# A minibinder against the sheet and loops of a plasmid stabilization protein

An arginine projected from a strand in the middle of the binding site, placing a positive charge beside exposed nonpolar side chains. It belonged to the target, a plasmid stabilization protein from Bacillota, against which variants of a 91-residue helical minibinder were ranked. All structures and binding effects described here came from computation rather than measurement.

Target sequence: MMFTLRFSRQAHKFLEKQPLDVRHRIRMALLELAKNPLANRQVKRLAGTDELLRLRIGDFRVVFSIEQEELLILIIAIGNRGDIYRRL

Starting binder sequence: MTEAERILEELLRRADGLLRRAYRRFRRENGNASGSAFLQAIIMALFDAEDGDLESPEEAEILEAISELSDEDKRLLRRALRAYKEDLRNQ

Backbone model:
Amino acid sequence: MMFTLRFSRQAHKFLEKQPLDVRHRIRMALLELAKNPLANRQVKRLAGTDELLRLRIGDFRVVFSIEQEELLILIIAIGNRGDIYRRL
Amino acid sequence: MTEAERILEELLRRADGLLRRAYRRFRRENGNASGSAFLQAIIMALFDAEDGDLESPEEAEILEAISELSDEDKRLLRRALRAYKEDLRNQ
Repeated sequence: MMFTLRFSRQAHKFLEKQPLDVRHRIRMALLELAKNPLANRQVKRLAGTDELLRLRIGDFRVVFSIEQEELLILIIAIGNRGDIYRRL
Repeated sequence: MTEAERILEELLRRADGLLRRAYRRFRRENGNASGSAFLQAIIMALFDAEDGDLESPEEAEILEAISELSDEDKRLLRRALRAYKEDLRNQ
């Protein structure tokens, strides 16, 4: 258990709006990510950036960054695939 | 106004036409959402494009606008995205 998760305000609000089963599913996937983020096959880096990564969880994707020196994963945003923005 | 929003405004002034139109449409359709919300939408659209996911007309408009940016304006966009991440880190 190496990385701590920190959620942006947007990511926290998104999760609060989800049904409990969806929230649990997303939280479990994020805990798995935190164990070994660089080995996770559902992670992709945004081309042209050094910092922005995406984790796919079914119909959801999570945008995050890794702060390796602090052992921190900053969860920047969570959304449904194909939805570029949802007012939260 | 956040630092990311300040950089986005500069980009919108420089990148005449397509990006500004995409931003105006985004705001109109999303309750006059902030520049930060638009930066999030750009990030999501870029990931969706790389993943080959189904595109909406709004998504396609954003992606076209980004593809038309000069190299310098693409660099400015990357600076805005970095600032956006840092703004969220400091919440």

In the starting model, binder helix 3 lay across target Leu46, Leu52 and Val63 and paired its aspartates with basic target residues, including that arginine, Arg61. Helix 5 ran past target Glu51, Glu67 and Ile76, while helices 2 and 4 met the target loop bearing Ile84 and Tyr85. Each variant was built on, and compared with, the best design so far, termed the incumbent.

## Helix 3 and the target's sheet

The first variant combined Met44Lys and Asp53Lys. Binder Met44 had rested on target Val63 and Ala77, and binder Asp53 had formed a salt bridge with target Arg81. The pair left the binder about equally good in prediction and was not kept. Lys44 found no stable partner, Lys53 lay against target Gly82, and the pose shifted, which may have offset the lost interactions.

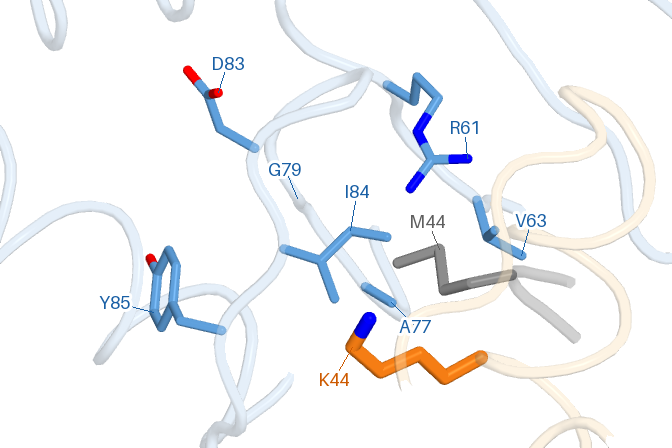
Met44Lys, with the old side chain in gray, the new one in orange, and target residues including Val63 and Ala77 in blue. Each close-up shows one of several predicted models, with close polar atoms joined by dashes; the text goes by what most predictions agree on, which may be fewer bonds.

Met44Val was next paired with Glu50Tyr. Binder Met44 had touched target Val63 and Ala77, while Glu50, further along helix 3, had contacted target Leu46 and made backbone-mediated hydrogen bonds with Lys44 and Ala47. Carrying both mutations, the design was predicted to be a far weaker binder than the incumbent. Val44 met target Tyr85 instead, Tyr50 leaned on target Lys44 and Arg54 without those hydrogen bonds, and binder Gln40 lost target Gln10 and Ala77. Helix 3 was perhaps less well seated, although neither mutation could be blamed alone.

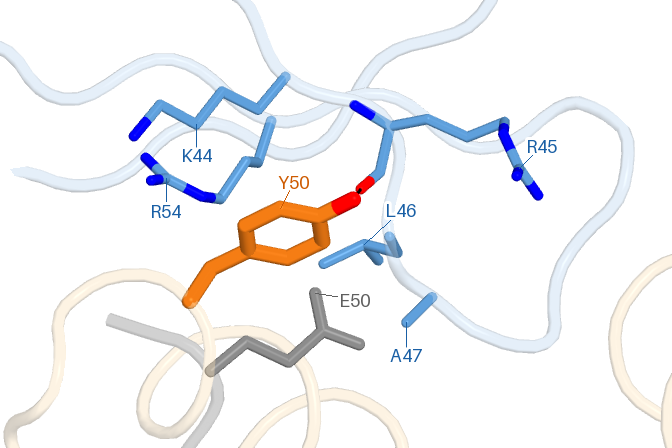
Glu50Tyr beside target Lys44, Leu46, Ala47 and Arg54.

Phe47Val replaced a helix 3 ring that had contacted target Leu46, Leu53, Arg54 and Val63. Relative to the incumbent, it seemed to favor complex formation in the model, and it was carried forward. Val47 sat against target Leu46, Arg54 and Arg61. A compact nonpolar group may have fitted better among the arginine stems, enough to outweigh losing the salt bridge from binder Asp48 to Arg61 and the hydrogen bond from binder Glu50 to target Ala47.

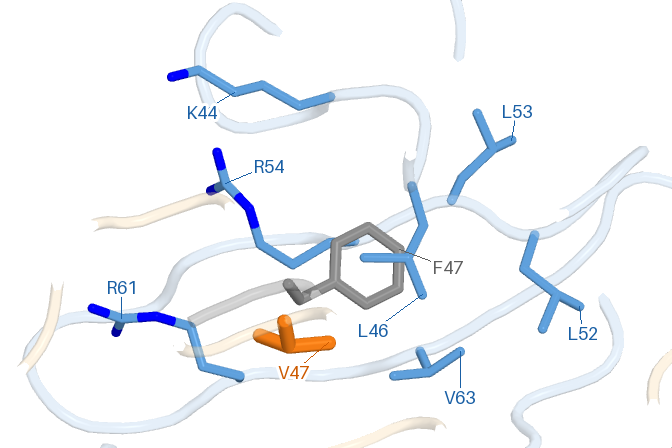
Phe47Val among target Leu46, Arg54, Arg61 and Val63.

## The face shared by helices 3 and 5

In helix 5, Arg82Pro replaced an arginine that had formed a salt bridge with target Asp50. Its computed effect on binding was strongly unfavorable. Pro82 only grazed target Glu51, binder Arg78 lost target Gly48 and Thr49, and binder Ile43 lost target Leu52. Proline lacks the amide hydrogen needed for helical hydrogen bonding, so a distorted helix could explain why the losses spread beyond the mutated position.

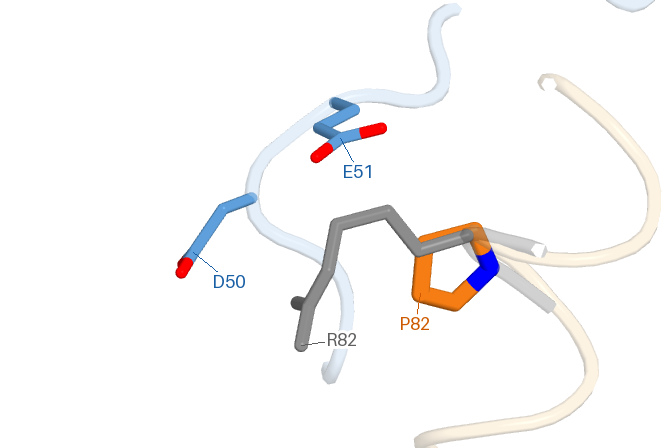
Arg82Pro opposite target Asp50 and Glu51.

Asn30Asp and Val47Trp altered a binder loop residue lying on target Tyr85 and the valine that touched target Leu46, Arg54 and Arg61. Together they left a weaker predicted binder. Asp30 formed a salt bridge with target Arg87, and Trp47 reached target Val62 and Val63 but left Leu46. Binder Asp48 regained its bridge to Arg61 while losing its hydrogen bond to target Gly82. Excess bulk at position 47 would agree with the phenylalanine comparison, but Asn30Asp may have contributed.

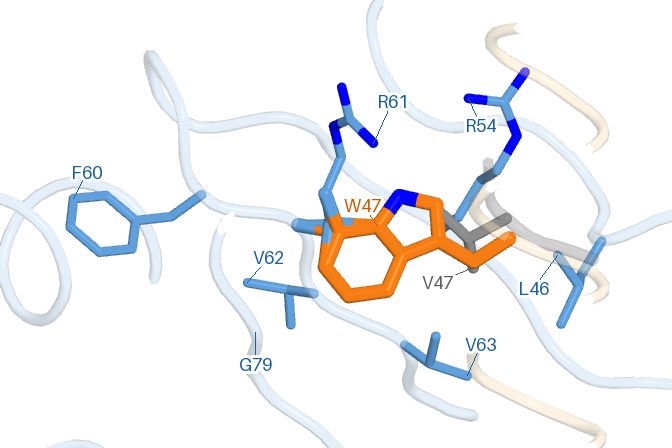
Val47Trp with target Leu46, Arg54, Arg61, Val62 and Val63.

Leu88Ile changed a residue near the end of helix 5 that had lain against target Ser8 and Ile76. In the calculation it appeared to favor association relative to the incumbent, and it was retained. Ile88 kept those neighbors and added target Leu74. Moving the branch point toward the backbone probably matched this nonpolar patch more closely without adding volume.

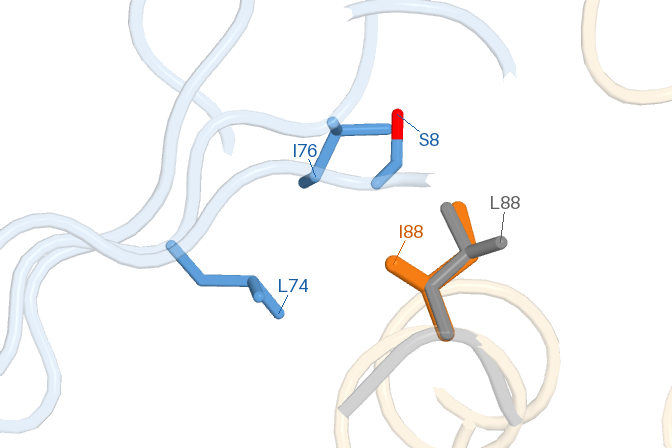
Leu88Ile next to target Ser8, Leu74 and Ile76.

Gln40Asn was combined with Arg82Tyr. Binder Gln40, in helix 3, had touched target Gln10, and binder Arg82 had paired with target Asp50. The predicted effect on binding was essentially null, and the incumbent stayed. Asn40 only brushed the target around Gln10 and Ala77, while Tyr82 rested on target Glu51. Because the salt bridge was lost here at no net cost, the earlier proline penalty more likely arose from the backbone.

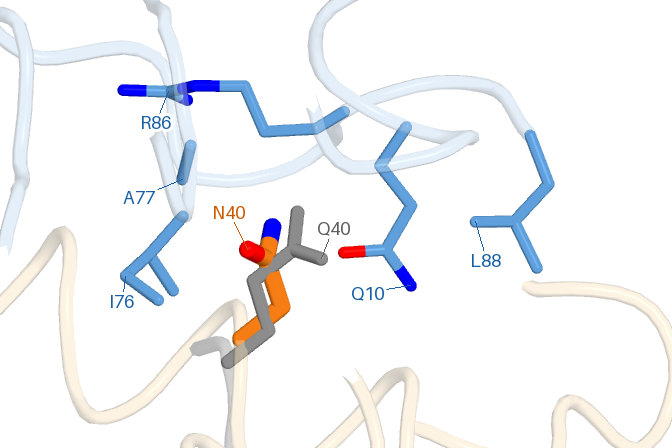
Gln40Asn near target Gln10, Ile76, Ala77 and Arg86.

Met44Phe and Glu50Leu were introduced together in helix 3. In the incumbent, binder Met44 now contacted target Ile84, and binder Glu50 lay along target Lys44. The pair made the design a stronger binder in prediction, and both mutations were carried forward. Phe44 covered target Ala77, Ile78 and Gly79, while Leu50 stayed against Lys44. The small alanine and glycine plausibly offered a flat surface for the ring, and leucine may have suited the lysine's aliphatic stem, but the contributions were not separated.

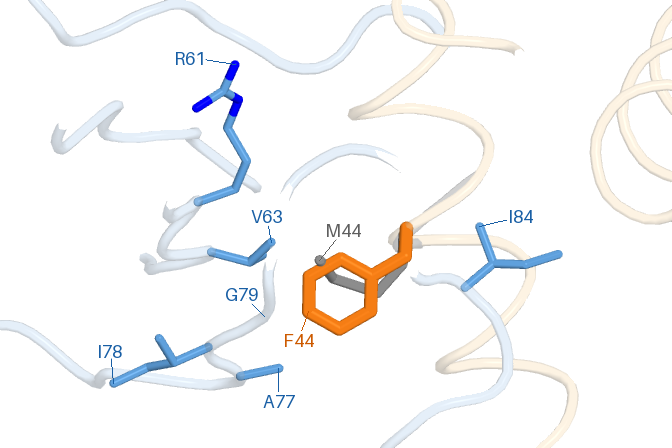
Met44Phe with target Val63, Ala77, Ile78, Gly79 and Ile84.

Lys85Arg exchanged a helix 5 lysine that had bridged to target Glu51 and Glu67 and touched Leu52, Ser65, Leu74 and Ile76. Carrying it, the design was expected to bind much like the incumbent, so lysine remained. Arg85 kept the Glu67 bridge and formed a hydrogen bond with Ser65, but gave up the Glu51 bridge and the Leu52 contact. These changes may have roughly cancelled.

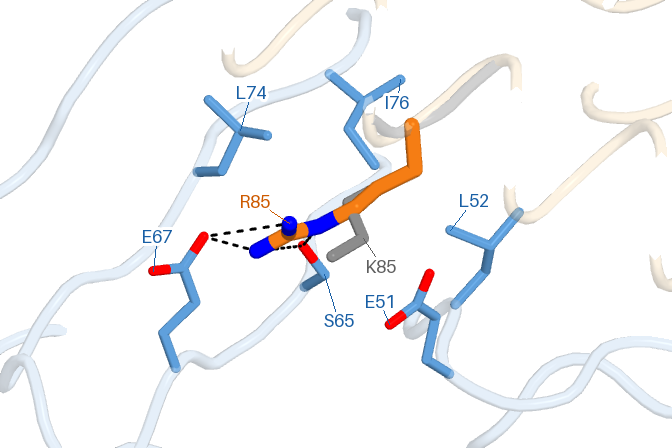
Lys85Arg among target Glu51, Ser65, Glu67, Leu74 and Ile76.

## Around the target's C-terminal loop and Arg61

Glu59Phe replaced a helix 4 glutamate that had rested on target Ile84. It seemed to leave modelled complex formation unaffected and was not adopted. Phe59 contacted target Tyr85 instead, and binder Leu50 and Asp51 gained contact with target Arg54, but binder Asp48 lost its hydrogen bond to target Gly82. The variant apparently traded interactions of similar worth.

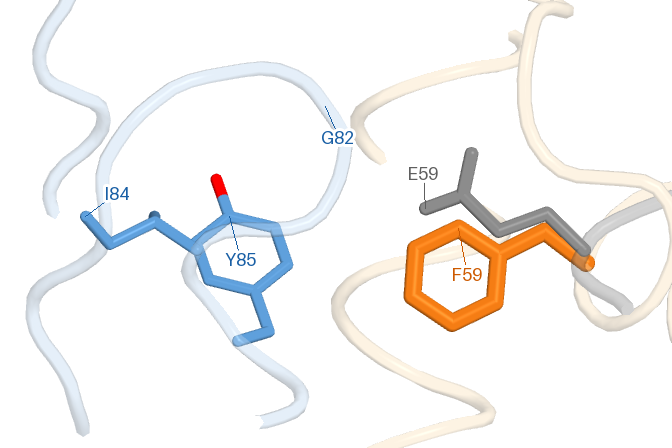
Glu59Phe beside target Gly82, Ile84 and Tyr85.

Ala45Trp enlarged a helix 3 residue that had made no consistent contact with the target. Its computed effect on binding was negligible, and alanine was kept. Trp45 reached target Ile84, and binder Leu50 gained target Arg54. The ring may have remained too exposed at this loop to bury much useful surface.

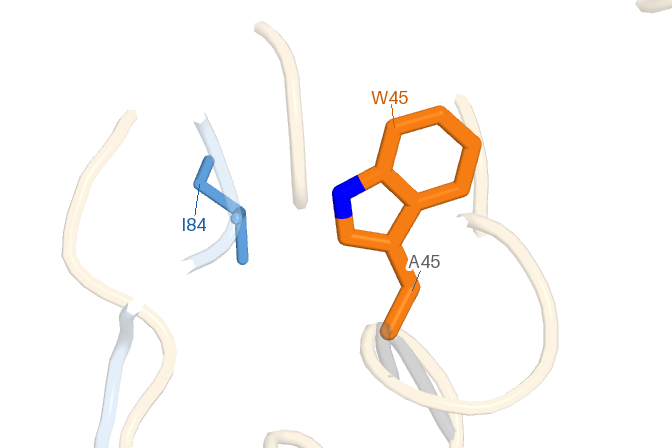
Ala45Trp and target Ile84.

Glu59Ala and Leu63Tyr both lay in helix 4, where Glu59 had touched target Ile84 and Leu63 had lacked a regular target partner. They left an equally good predicted binder and were set aside. Ala59 still met Ile84, and Tyr63 did not engage the target. Together with the phenylalanine variant, this suggested that position 59 had little side-chain preference.

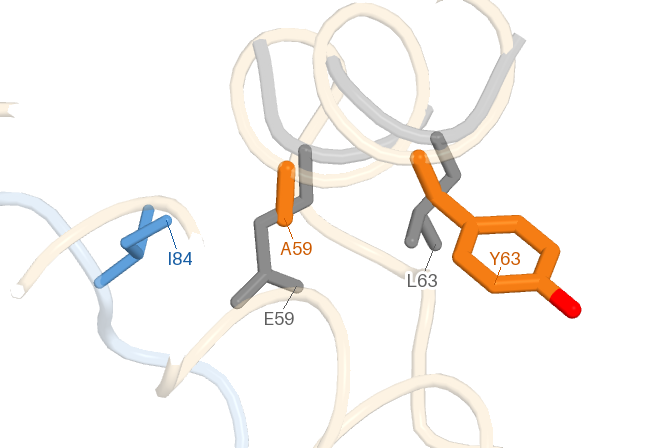
Glu59Ala and Leu63Tyr with target Ile84.

Glu29Arg reversed the charge of a helix 2 residue that had only skimmed target Tyr85. With this mutation, the binder was predicted to be no different from the incumbent, which stood. Arg29 made no lasting target contact, probably because the position lay at the margin of the interface.

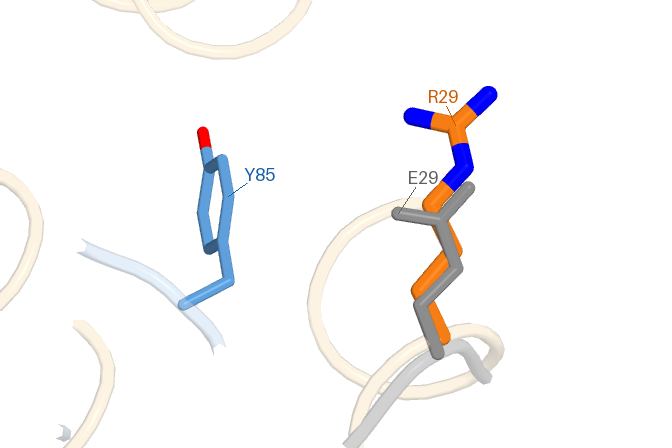
Glu29Arg and target Tyr85.

Glu29Asp shortened the same lightly contacting glutamate while preserving its charge. Relative to the incumbent, it appeared to leave computed association unchanged and was not retained. Asp29 also had no persistent partner, implying that neither charge nor length mattered much here.

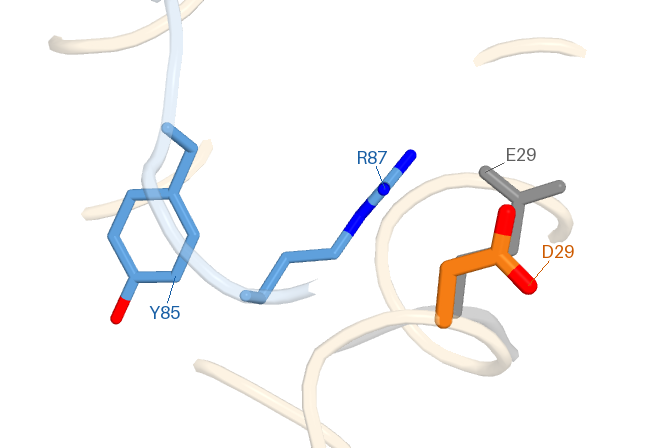
Glu29Asp with target Tyr85 and Arg87.

Asp53Tyr replaced a binder loop aspartate that by now formed salt bridges with target Arg61 and Arg81. The predicted effect on binding was about null, and aspartate stayed. Tyr53 lay against Arg81 and formed a hydrogen bond with it, while binder Gln40 regained target Gln10. A polar aromatic group beside the arginine may have substituted for the ion pairs.

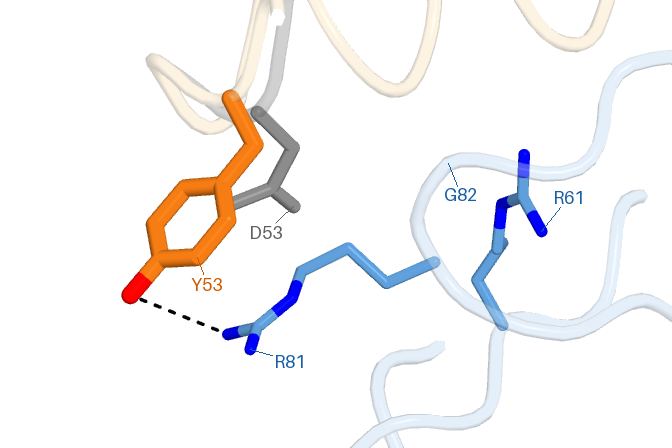
Asp53Tyr near target Arg61, Arg81 and Gly82.

Val47Gln and Asp48Ser changed adjacent helix 3 residues. The valine had contacted target Leu46, Arg54 and Arg61, and the aspartate had formed a hydrogen bond with the backbone of target Gly82. The pair left a much weaker binder in prediction and was rejected. Both new side chains formed hydrogen bonds with Arg61, but Gln47 lost Leu46 and Ser48 lost Gly82. The new bonds perhaps failed to repay the cost of burying a polar amide and removing a negative charge near Arg61, although either mutation could have dominated.

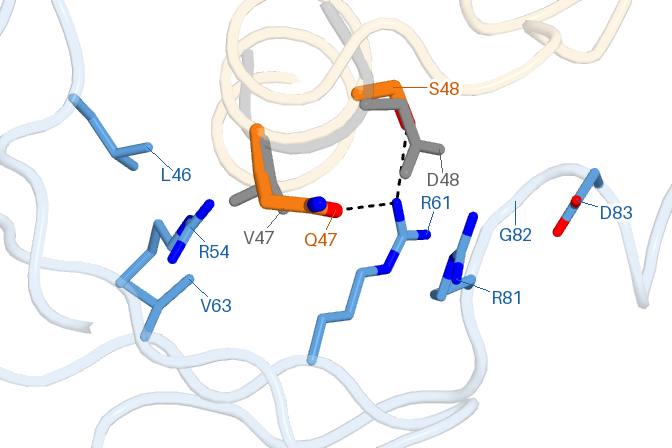
Val47Gln and Asp48Ser among target Leu46, Arg54, Arg61 and Gly82.

## The interface as a whole

The best design carried Met44Phe, Phe47Val, Glu50Leu and Leu88Ile. It ranked far above the start in predicted binding, and its interface was modelled with confidence.

Final binder sequence: MTEAERILEELLRRADGLLRRAYRRFRRENGNASGSAFLQAIIFALVDALDGDLESPEEAEILEAISELSDEDKRLLRRALRAYKEDIRNQ

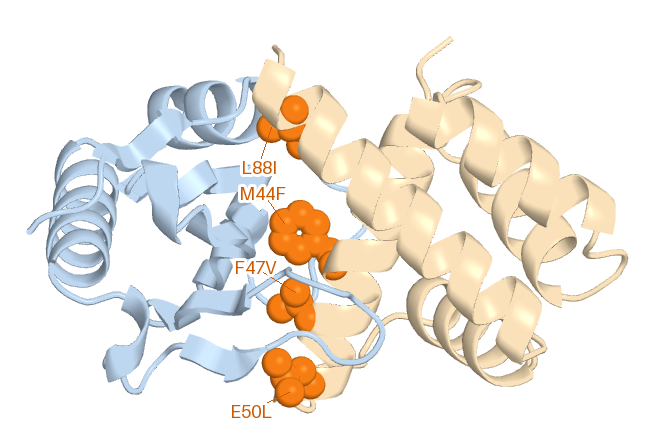
The final complex, with the target in pale blue, the binder in pale orange, and side chains that differ from the start as orange spheres.

The predictions favored nonpolar side chains shaped to the target's strands. Single mutations supported a compact valine at binder position 47, against target Leu46, Arg54 and Arg61, and isoleucine at 88, over target Leu74 and Ile76. Phenylalanine at 44, on target Ala77 to Gly79, and leucine at 50 were supported only as a pair. Binder Ile43, never varied, extended this core onto target Leu52 and Val63.

Polar contacts bordered the core. Binder Asp51 and Asp53 faced the target's arginines, binder Asp48 held the backbone of target Gly82, and binder Arg78, Arg82, Lys85 and Arg89 faced target Asp50, Glu51 and Glu67. Not every ion pair seemed necessary, since variants with tyrosine at 53 or 82, or arginine at 85, ranked level with their incumbents. Mutations at binder positions 29, 45, 59 and 63 brought no predicted gain.

The predictions argued most directly against proline at position 82 in helix 5. With the caution due to paired mutations, they also argued against a bulky or polar residue at 47, particularly glutamine alongside serine at 48, and against combining valine at 44 with tyrosine at 50.